The target was a DUF370 domain-containing protein from a Clostridiales bacterium. Its site combined a helical surface with neighboring strands and loops, and the binder was a 122-residue nanobody.

Target sequence: MFLHAGNNVSVRKKDIVGIFDLDSASLVKTTRSFLTIAQQEGRVVNISAELPKSFIVTECKQGVTVYISPISAATLAERSKEMYVESK

Starting nanobody: EVQLQASGGGFVQPGGSLRLSCAASGSTISNLAMGWFRQAPGKEREFVSAIDSNPNGYSYYADSVKGRFTISRDNSKNTVYLQMNSLRAEDTATYYCAPTIGGVAVLGADYWGQGTQVTVSS

Here is the predicted structure of the unmutated complex.
């Protein structure tokens, strides 16, 4: 029921709102504003010292959290589908 | 609105050192990740280094500068620094600072300012 987001960090799949490529999503002004506000409010978690490739938006009772991951969005999306769809 | 002023550039010989400063005004940057970017004439702006806003967070470096450059911050002065050691001719560029997420500037071009020129030549 968890997505492994790198460096032994796991997030609950049910809390995941979306998984985004950092380079392409950051070209969108509203996305930059969202990330800036999340960072200012202390809602950004950096997973690793490696250069980030993606971010994962989660939402739960405590609010929205953004995880910054060194793993590509494509790889994270595949892991999410594999753990959900191919649990055999 | 945050205003950023990069300074500390200059002319230096190969192997030399410079310390760049990025002073912020109009808003605090203590809760923002901050980064340094550079652009040489005729080239695209490229990522140099970034420092996390989280006190337990990370510093990031482009491969070309790892081991030579060190990013740091002093939140009491609302300022970020880039210590550049063992400078090479290929480090010649205008250096800019900006709030960032993972080496990607999040405030866009309007916030880059004029930057500070670093010239490394014998």
């Amino acid at each position: 029921m968890f997505l492994h987001a790198g460096n032994n960090v796991s997030v609950r799949k049910k809390d995941i709102v979306g998984i985004f490529d950092l380079d392409s999503a950051s070209l969108v002004k509203t996305t930059r504003s969202f990330l800036t506000i999340a960072q200012q409010e202390g809602r950004v978690v950096n997973i690793s010292a490696e250069l980030p490739k993606s971010f994962i938006v989660t939402e739960c009772k405590q609010g929205v959290t953004v995880y910054i991951s060194p793993i590509s969005a494509a790889t994270l999306a595949e892991r999410s589908k594999e753990m959900y769809v191919e649990s055999k | 609105e945050v205003q950023l002023q990069a300074s500390g550039g200059g002319f230096v010989q190969p192997g030399g050192s410079l310390r760049l400063s990025c002073a912020a005004s109009g808003s605090t940057i203590s809760n923002l990740a901050m980064g340094w970017f550079r652009q040489a004439p005729g080239k695209e702006r490229e990522f140099v280094s970034a420092i996390d806003s989280n006190p337990n967070g990370y510093s990031y470096y482009a491969d070309s500068v790892k081991g030579r450059f060190t990013i740091s911050r002093d939140n009491s002065k609302n300022t970020v620094y880039l210590q550049m050691n063992s400078l090479r001719a290929e480090d010649t560029a205008t250096y800019y600072c900006a709030p960032t997420i993972g080496g990607v500037a999040v405030l866009g071009a309007d916030y880059w300012g004029q930057g500070t020129q670093v010239t490394v030549s014998s």

Residues are numbered sequentially along each chain, not by an antibody scheme. No experiment stands behind the structures or binding outcomes described here; all are predictions. Each mutant was built on and compared with the baseline, the best design up to that point. Mutations always refer to the binder.

## Mutant 1: L32H

Leu32, in the binder's CDR1, rested against target Gln40. The L32H variant was predicted to perform worse than the baseline, and no reliable complex emerged. The more polar imidazole may have been a poor substitute for leucine's hydrocarbon surface.

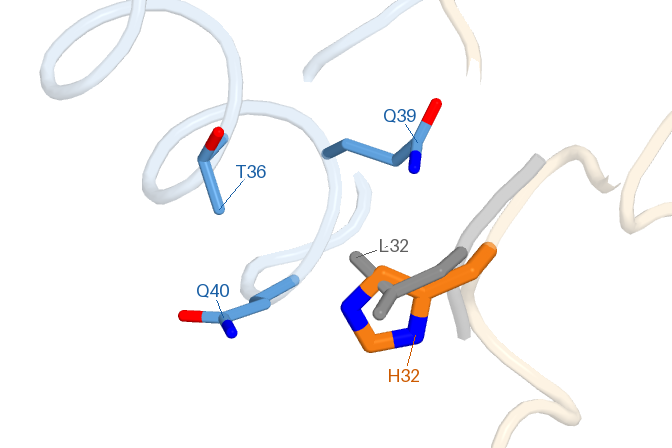
L32H beside target Thr36, Gln39 and Gln40, with the old side chain gray, the new one orange and target residues blue. Dashes in these pictures mark polar contacts in a single prediction; only those that persist from model to model count as bonds in the text.

## Mutant 2: L32V, T100S, L107Q

L32V shortened the side chain against target Gln40, while T100S and L107Q replaced CDR3 residues that grazed target Gln39 and target Arg32 and Thr36, respectively. Together they were predicted to leave binding about unchanged. All three replacements made only faint contact, although binder Val104 gained packing against target Asp23. The starting design was retained.

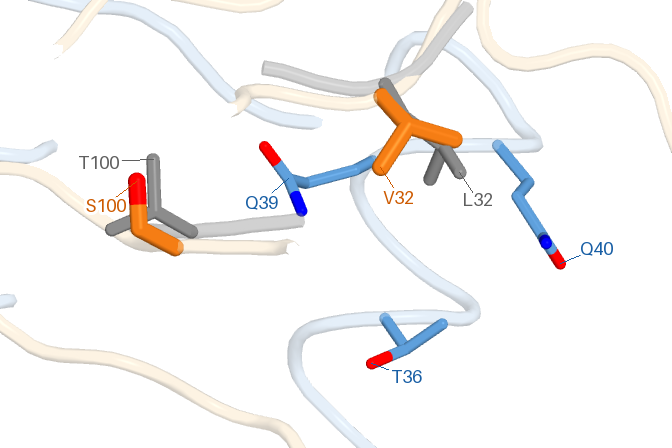
L32V and T100S near target Thr36, Gln39 and Gln40.

## Mutant 3: I101V

Ile101 in CDR3 lay against target Leu35, Gln39 and Ile68. With I101V, modelled recognition roughly equalled that of the baseline, which was kept. Valine reached the same residues, suggesting that isoleucine's extra carbon was dispensable.

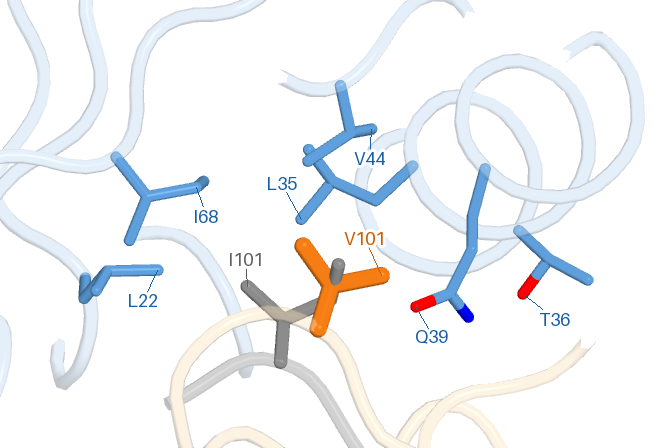
I101V among target Leu35, Gln39, Val44 and Ile68.

## Mutant 4: Y58V, G102R

Tyr58 in CDR2 covered the target from Asn46 to Ala49, and Gly102 in CDR3 brushed target Leu22 and Pro52. Y58V with G102R was expected to lower affinity, and the mutant could not be placed with confidence. Either the lost ring or the added bulk could have been responsible.

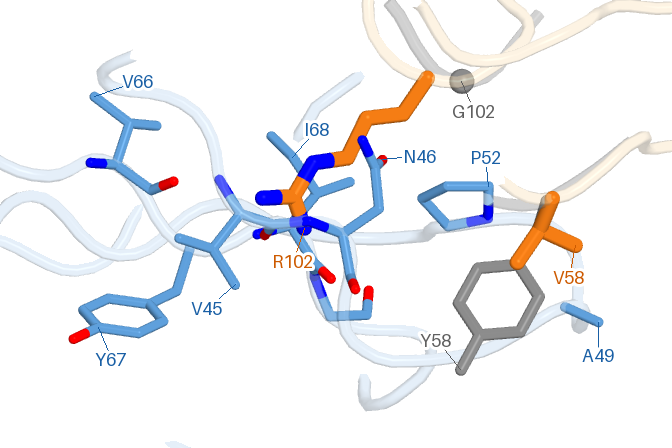
Y58V and G102R overlaid on the earlier pose, near target Asn46, Ala49, Pro52 and Ile68.

## Mutant 5: L32Y

L32Y put an aromatic ring where leucine met target Gln40. In predicted binding it was neither a clear gain nor a loss, and was not adopted. Tyrosine kept the packing and added a hydrogen bond to Gln40, which perhaps did little more than replace bonds to water.

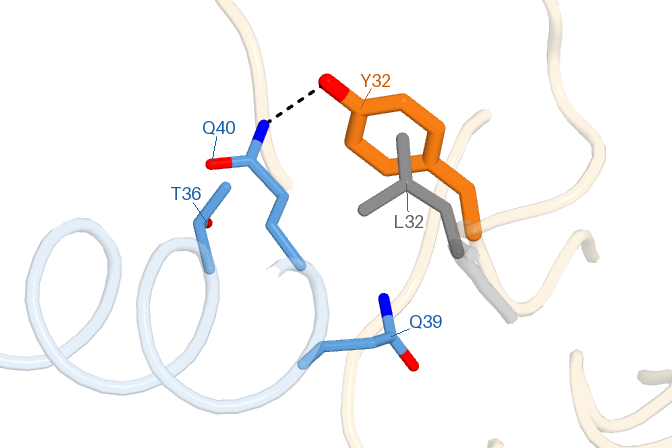
L32Y beside target Gln39 and Gln40.

## Mutant 6: N31L, L32N, I101Y

N31L and L32N changed the CDR1 residues touching target Gln40, and I101Y enlarged the one against target Leu35, Gln39 and Ile68. The computed verdict was weakened binding, with no dependable pose. Crowding by tyrosine or polarity at position 32 were plausible causes, but neither was isolated.

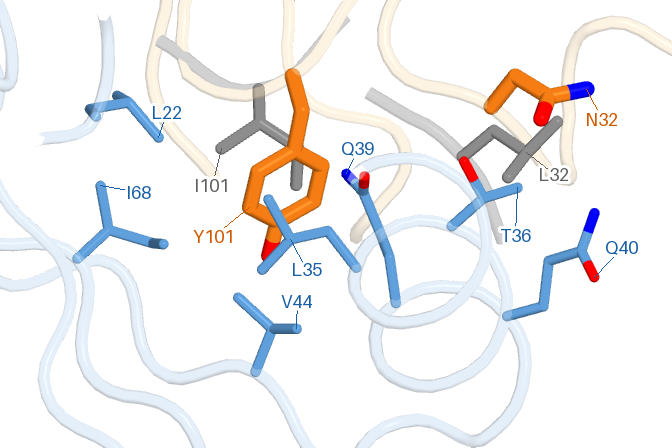
L32N and I101Y with target Leu35, Gln39, Gln40 and Ile68.

## Mutant 7: V106L

Val106 in CDR3 only skimmed target Arg32 and Thr36. The V106L variant was predicted to perform better and became the baseline. Leucine packed against target Arg32, Leu35 and Thr36, while binder Ile101 gained contact with target Val44, and binder Val104 with target Asp23. The longer nonpolar side chain probably filled space along the helix that valine had left open.

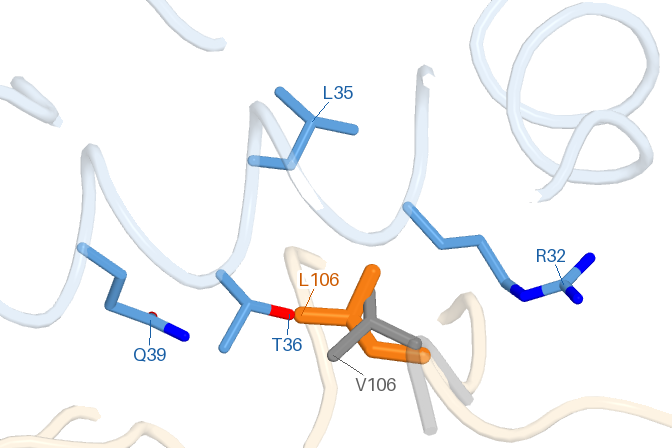
V106L against target Arg32, Leu35 and Thr36.

## Mutant 8: L32Y, G103Y

L32Y, facing target Gln40, was paired with G103Y, at a CDR3 glycine that brushed target Leu51 and Pro52. The pair was predicted to weaken binding. Binder Tyr32 again bonded to target Gln40, and Tyr103 packed against target Leu22, Asp23 and Leu51 and hydrogen-bonded to Asp23. However, binder Phe47, Tyr58 and Val104 lost contact with target Leu51, Ile47 and Asp23, respectively. Since L32Y had been neutral earlier, Tyr103 was the likelier cause, gaining contacts at the expense of others.

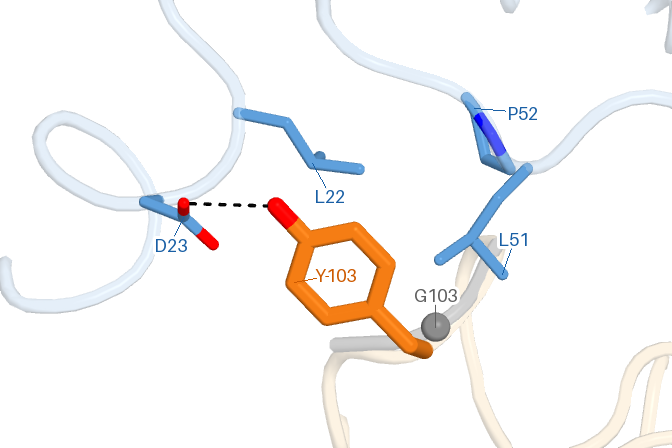
G103Y among target Leu22, Asp23, Leu51 and Pro52.

## Mutant 9: Y58D

Y58D replaced the ring spanning target Asn46 to Ala49 with a short acidic side chain. Modelled recognition was far poorer than the baseline's, and no credible complex formed. Aspartate presumably could not cover this stretch, and its charge would be costly to bury.

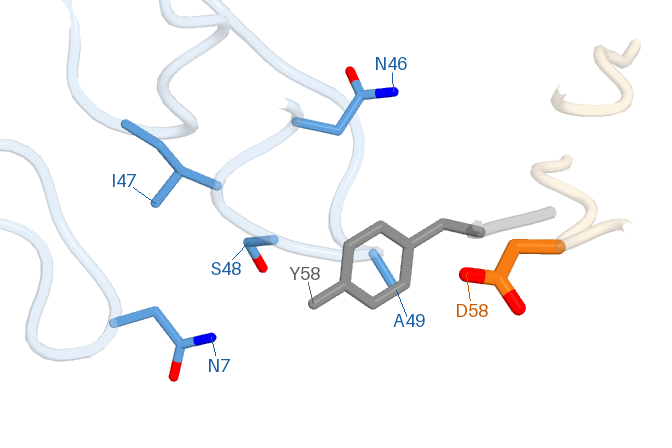
Y58D beside target Asn46, Ile47, Ser48 and Ala49.

## Mutant 10: G102R

Gly102 made only glancing contact with target Pro52. G102R alone was expected to lower affinity sharply, and it left the binding mode uncertain. Arginine may have lacked room, or the loop may have needed a backbone conformation that favors glycine.

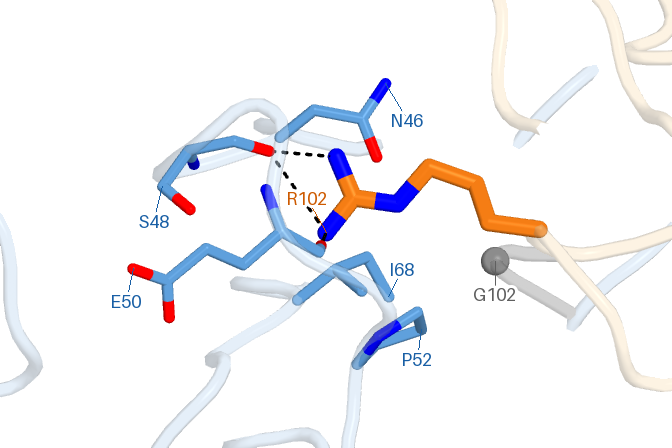
G102R near target Asn46, Glu50, Pro52 and Ile68.

## Mutant 11: S59I, L106H, G108Y

S59I altered a CDR2 residue grazing target Ala49, L106H replaced the leucine on target Arg32, Leu35 and Thr36, and G108Y enlarged a CDR3 residue skimming target Arg32. In predicted binding this was a large step backward, without a trustworthy pose. Losing the leucine was a plausible cause, though the other mutations could have contributed.

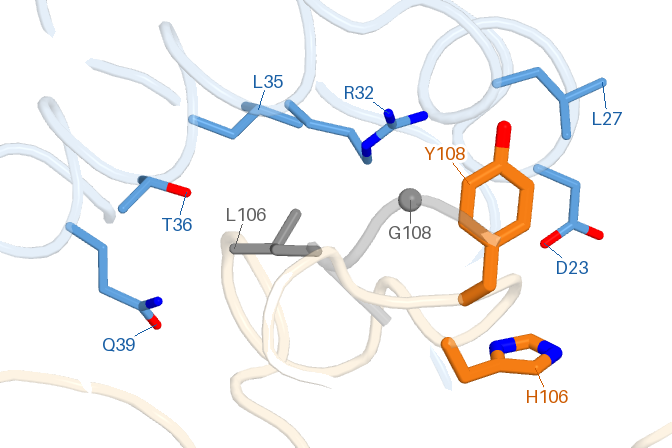
L106H and G108Y overlaid on the earlier pose, near target Arg32, Leu35 and Thr36.

## Mutant 12: L106N

L106N placed a polar amide where leucine met target Arg32, Leu35 and Thr36. The computed verdict was weakened binding. Asparagine lay instead against target Ser26 and Leu27 and hydrogen-bonded to the backbone of target Asp23, while the contacts that binder Ile101 and Val104 had gained with V106L disappeared. The new bond apparently did not compensate for the lost nonpolar packing.

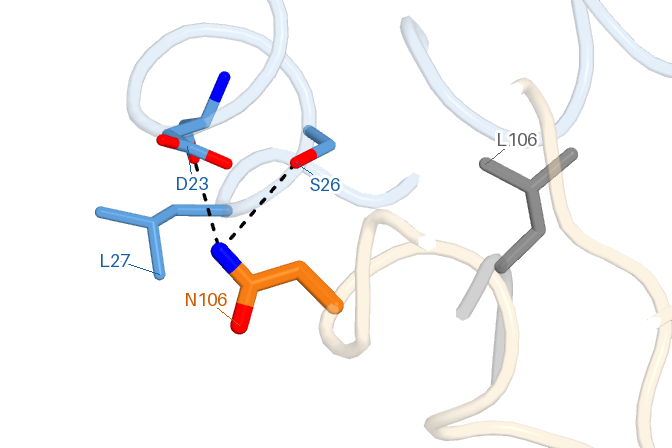
L106N with the old binder overlaid on the new pose, beside target Asp23, Ser26 and Leu27.

## Mutant 13: A33S, I101A

Ala33 in CDR1 made a backbone hydrogen bond to target Gln39, and Ile101 lay against target Leu35, Val44 and Ile68. The A33S, I101A variant was predicted to outperform the baseline and replaced it. Binder Ser33 kept the backbone bond and added a side-chain bond to Gln39, Ala101 made only light contact, and binder Tyr58 gained a bond to the backbone of target Ile47. The smaller residue may have let the binder settle differently, but neither mutation could be credited alone.

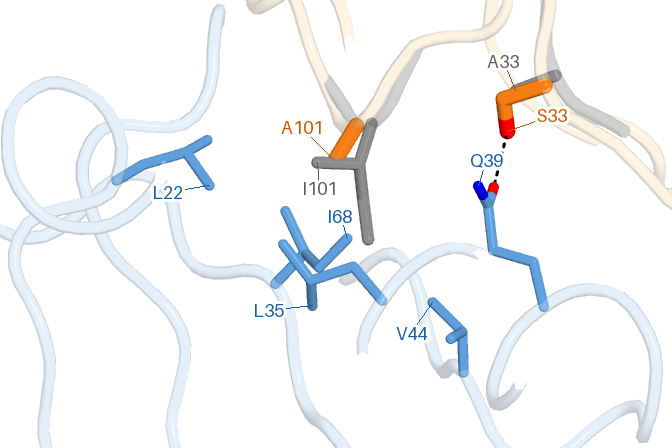
A33S and I101A near target Leu35, Gln39, Val44 and Ile68.

## Mutant 14: T100L, G103L, L107F

In CDR3, Thr100 made a backbone hydrogen bond to target Gln39, Gly103 brushed target Leu51 and Pro52, and Leu107 grazed target Arg32. T100L, G103L and L107F together were predicted to weaken binding greatly, and no convincing pose was found. Three enlargements may have overcrowded the loop.

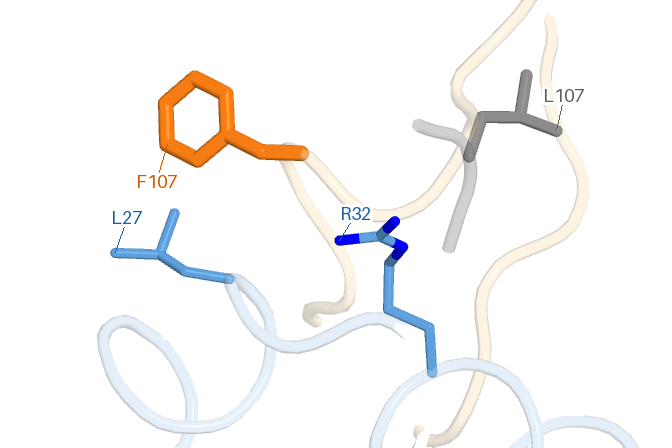
L107F overlaid on the earlier pose, near target Leu27 and Arg32.

## Mutant 15: D52T

Asp52 in CDR2 touched and hydrogen-bonded to target Asn46. With D52T, modelled recognition improved, and the mutation was carried forward. Threonine kept the packing but lost the bond, so the contacts did not explain the gain. Removing a partly buried charge may have helped.

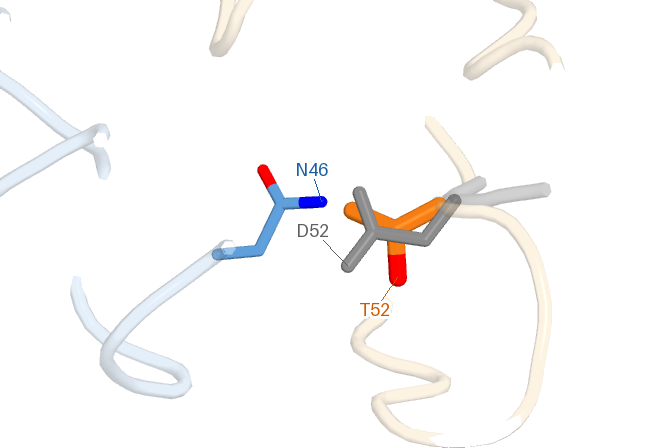
D52T beside target Asn46.

## Mutant 16: N31R, A105S, G108Q

Asn31 packed on target Gln40 and bonded to its backbone, while Ala105 and Gly108 in CDR3 skimmed target Arg32. N31R, A105S and G108Q together were expected to raise affinity, and all entered the baseline. Arg31 and Ser105 preserved the earlier contacts. Binder Gln108 hydrogen-bonded to target Ser33, and the backbone of binder Leu107 to target Arg32. These bonds may have secured CDR3 against the helix, although no mutation was tested separately.

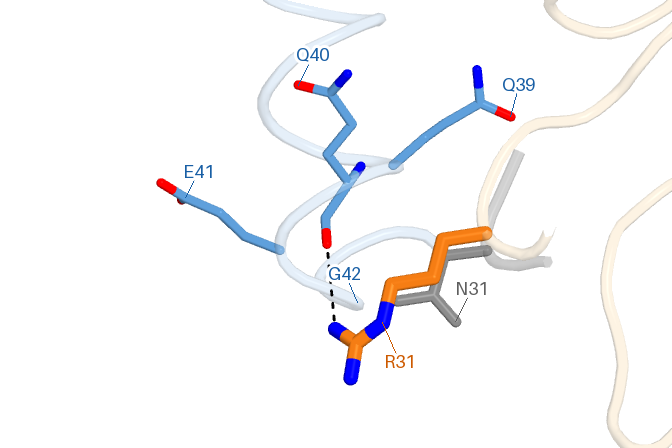
N31R near target Gln39, Gln40, Glu41 and Gly42.

## Mutant 17: G103K, V104I, L106Q

Gly103 brushed target Leu51, Val104 lay on target Leu22, Asp23 and Ser26, and Leu106 on target Arg32 and Leu35. In predicted binding, G103K with V104I and L106Q was a major step backward, yielding no reliable complex. This echoed earlier mutants with bulk at position 103 or polarity at 106, without showing which mattered.

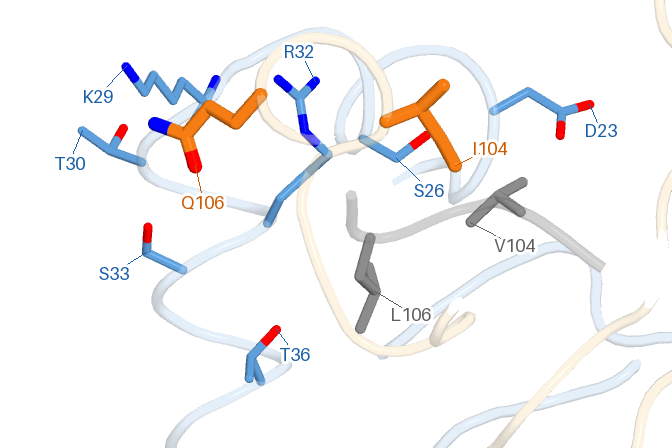
V104I and L106Q overlaid on the earlier pose, near target Asp23, Ser26 and Arg32.

## Mutant 18: Y58F, G102T, S105T

Tyr58 covered target Asn46 to Ala49 and bonded to the Ile47 backbone, Gly102 grazed target Leu22 and Pro52, and Ser105 skimmed target Arg32. For Y58F, G102T and S105T together, the computed verdict was greatly weakened binding. Phe58 kept the packing but lost the bond, Thr102 pressed on target Pro52, Thr105 made no consistent contact, and binder Val104 lost target Asp23. The missing hydroxyl or the replaced glycine could each have contributed.

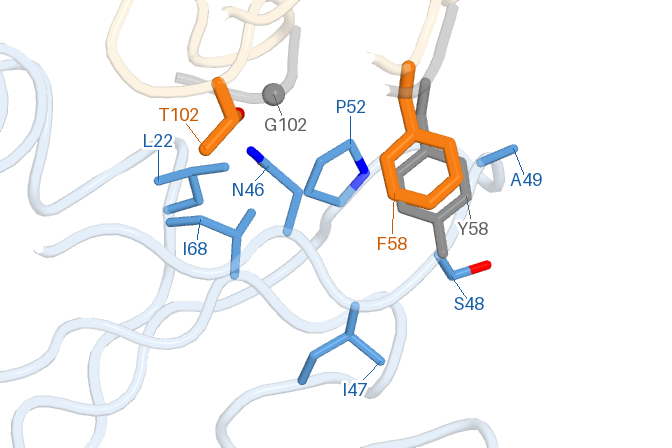
Y58F and G102T with target Asn46, Ile47, Ala49 and Pro52.

## What the target favored

The best design was mutant 16, carrying N31R, A33S, D52T, I101A, A105S, V106L and G108Q. It was predicted to bind far better than the start, with a confidently modelled interface.

Final nanobody: EVQLQASGGGFVQPGGSLRLSCAASGSTISRLSMGWFRQAPGKEREFVSAITSNPNGYSYYADSVKGRFTISRDNSKNTVYLQMNSLRAEDTATYYCAPTAGGVSLLQADYWGQGTQVTVSS

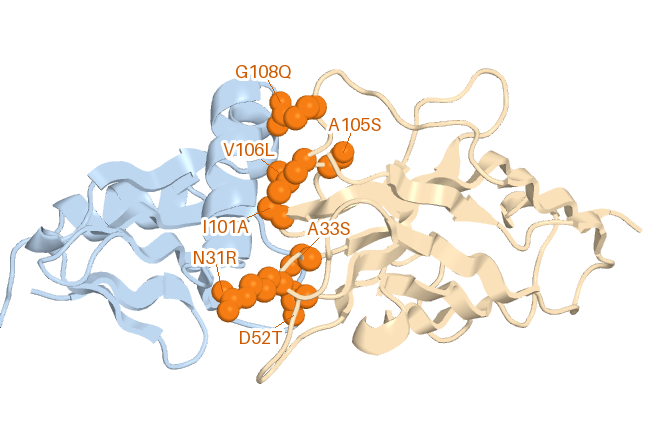
The final complex, with the target pale blue, the binder pale orange and the mutated side chains as orange spheres.

Along the target's helical surface, the predictions favored leucine at binder position 106 against Arg32 and Leu35, with binder Val104 on Leu22, Asp23 and Ser26. Hydrogen bonds flanked this packing, from binder Ser33 and Thr100 to target Gln39, binder Arg31 to target Gln40, and binder Leu107 and Gln108 to target Arg32 and Ser33. Binder position 32 tolerated leucine, valine or tyrosine, and position 101 needed no more than alanine when paired with Ser33.

Across the target stretch from Asn46 to Pro52, the predictions favored tyrosine at binder position 58 and neutral threonine over aspartate at 52. Framework Phe47 and Tyr60 also packed there, but were never varied.

The predictions argued against polar replacements for binder Leu106, histidine at 32 and aspartate at 58. Every mutant that replaced Gly102 or Gly103 also fared worse, although only G102R was tested alone. An added hydrogen bond was not enough by itself, especially when existing packing was lost.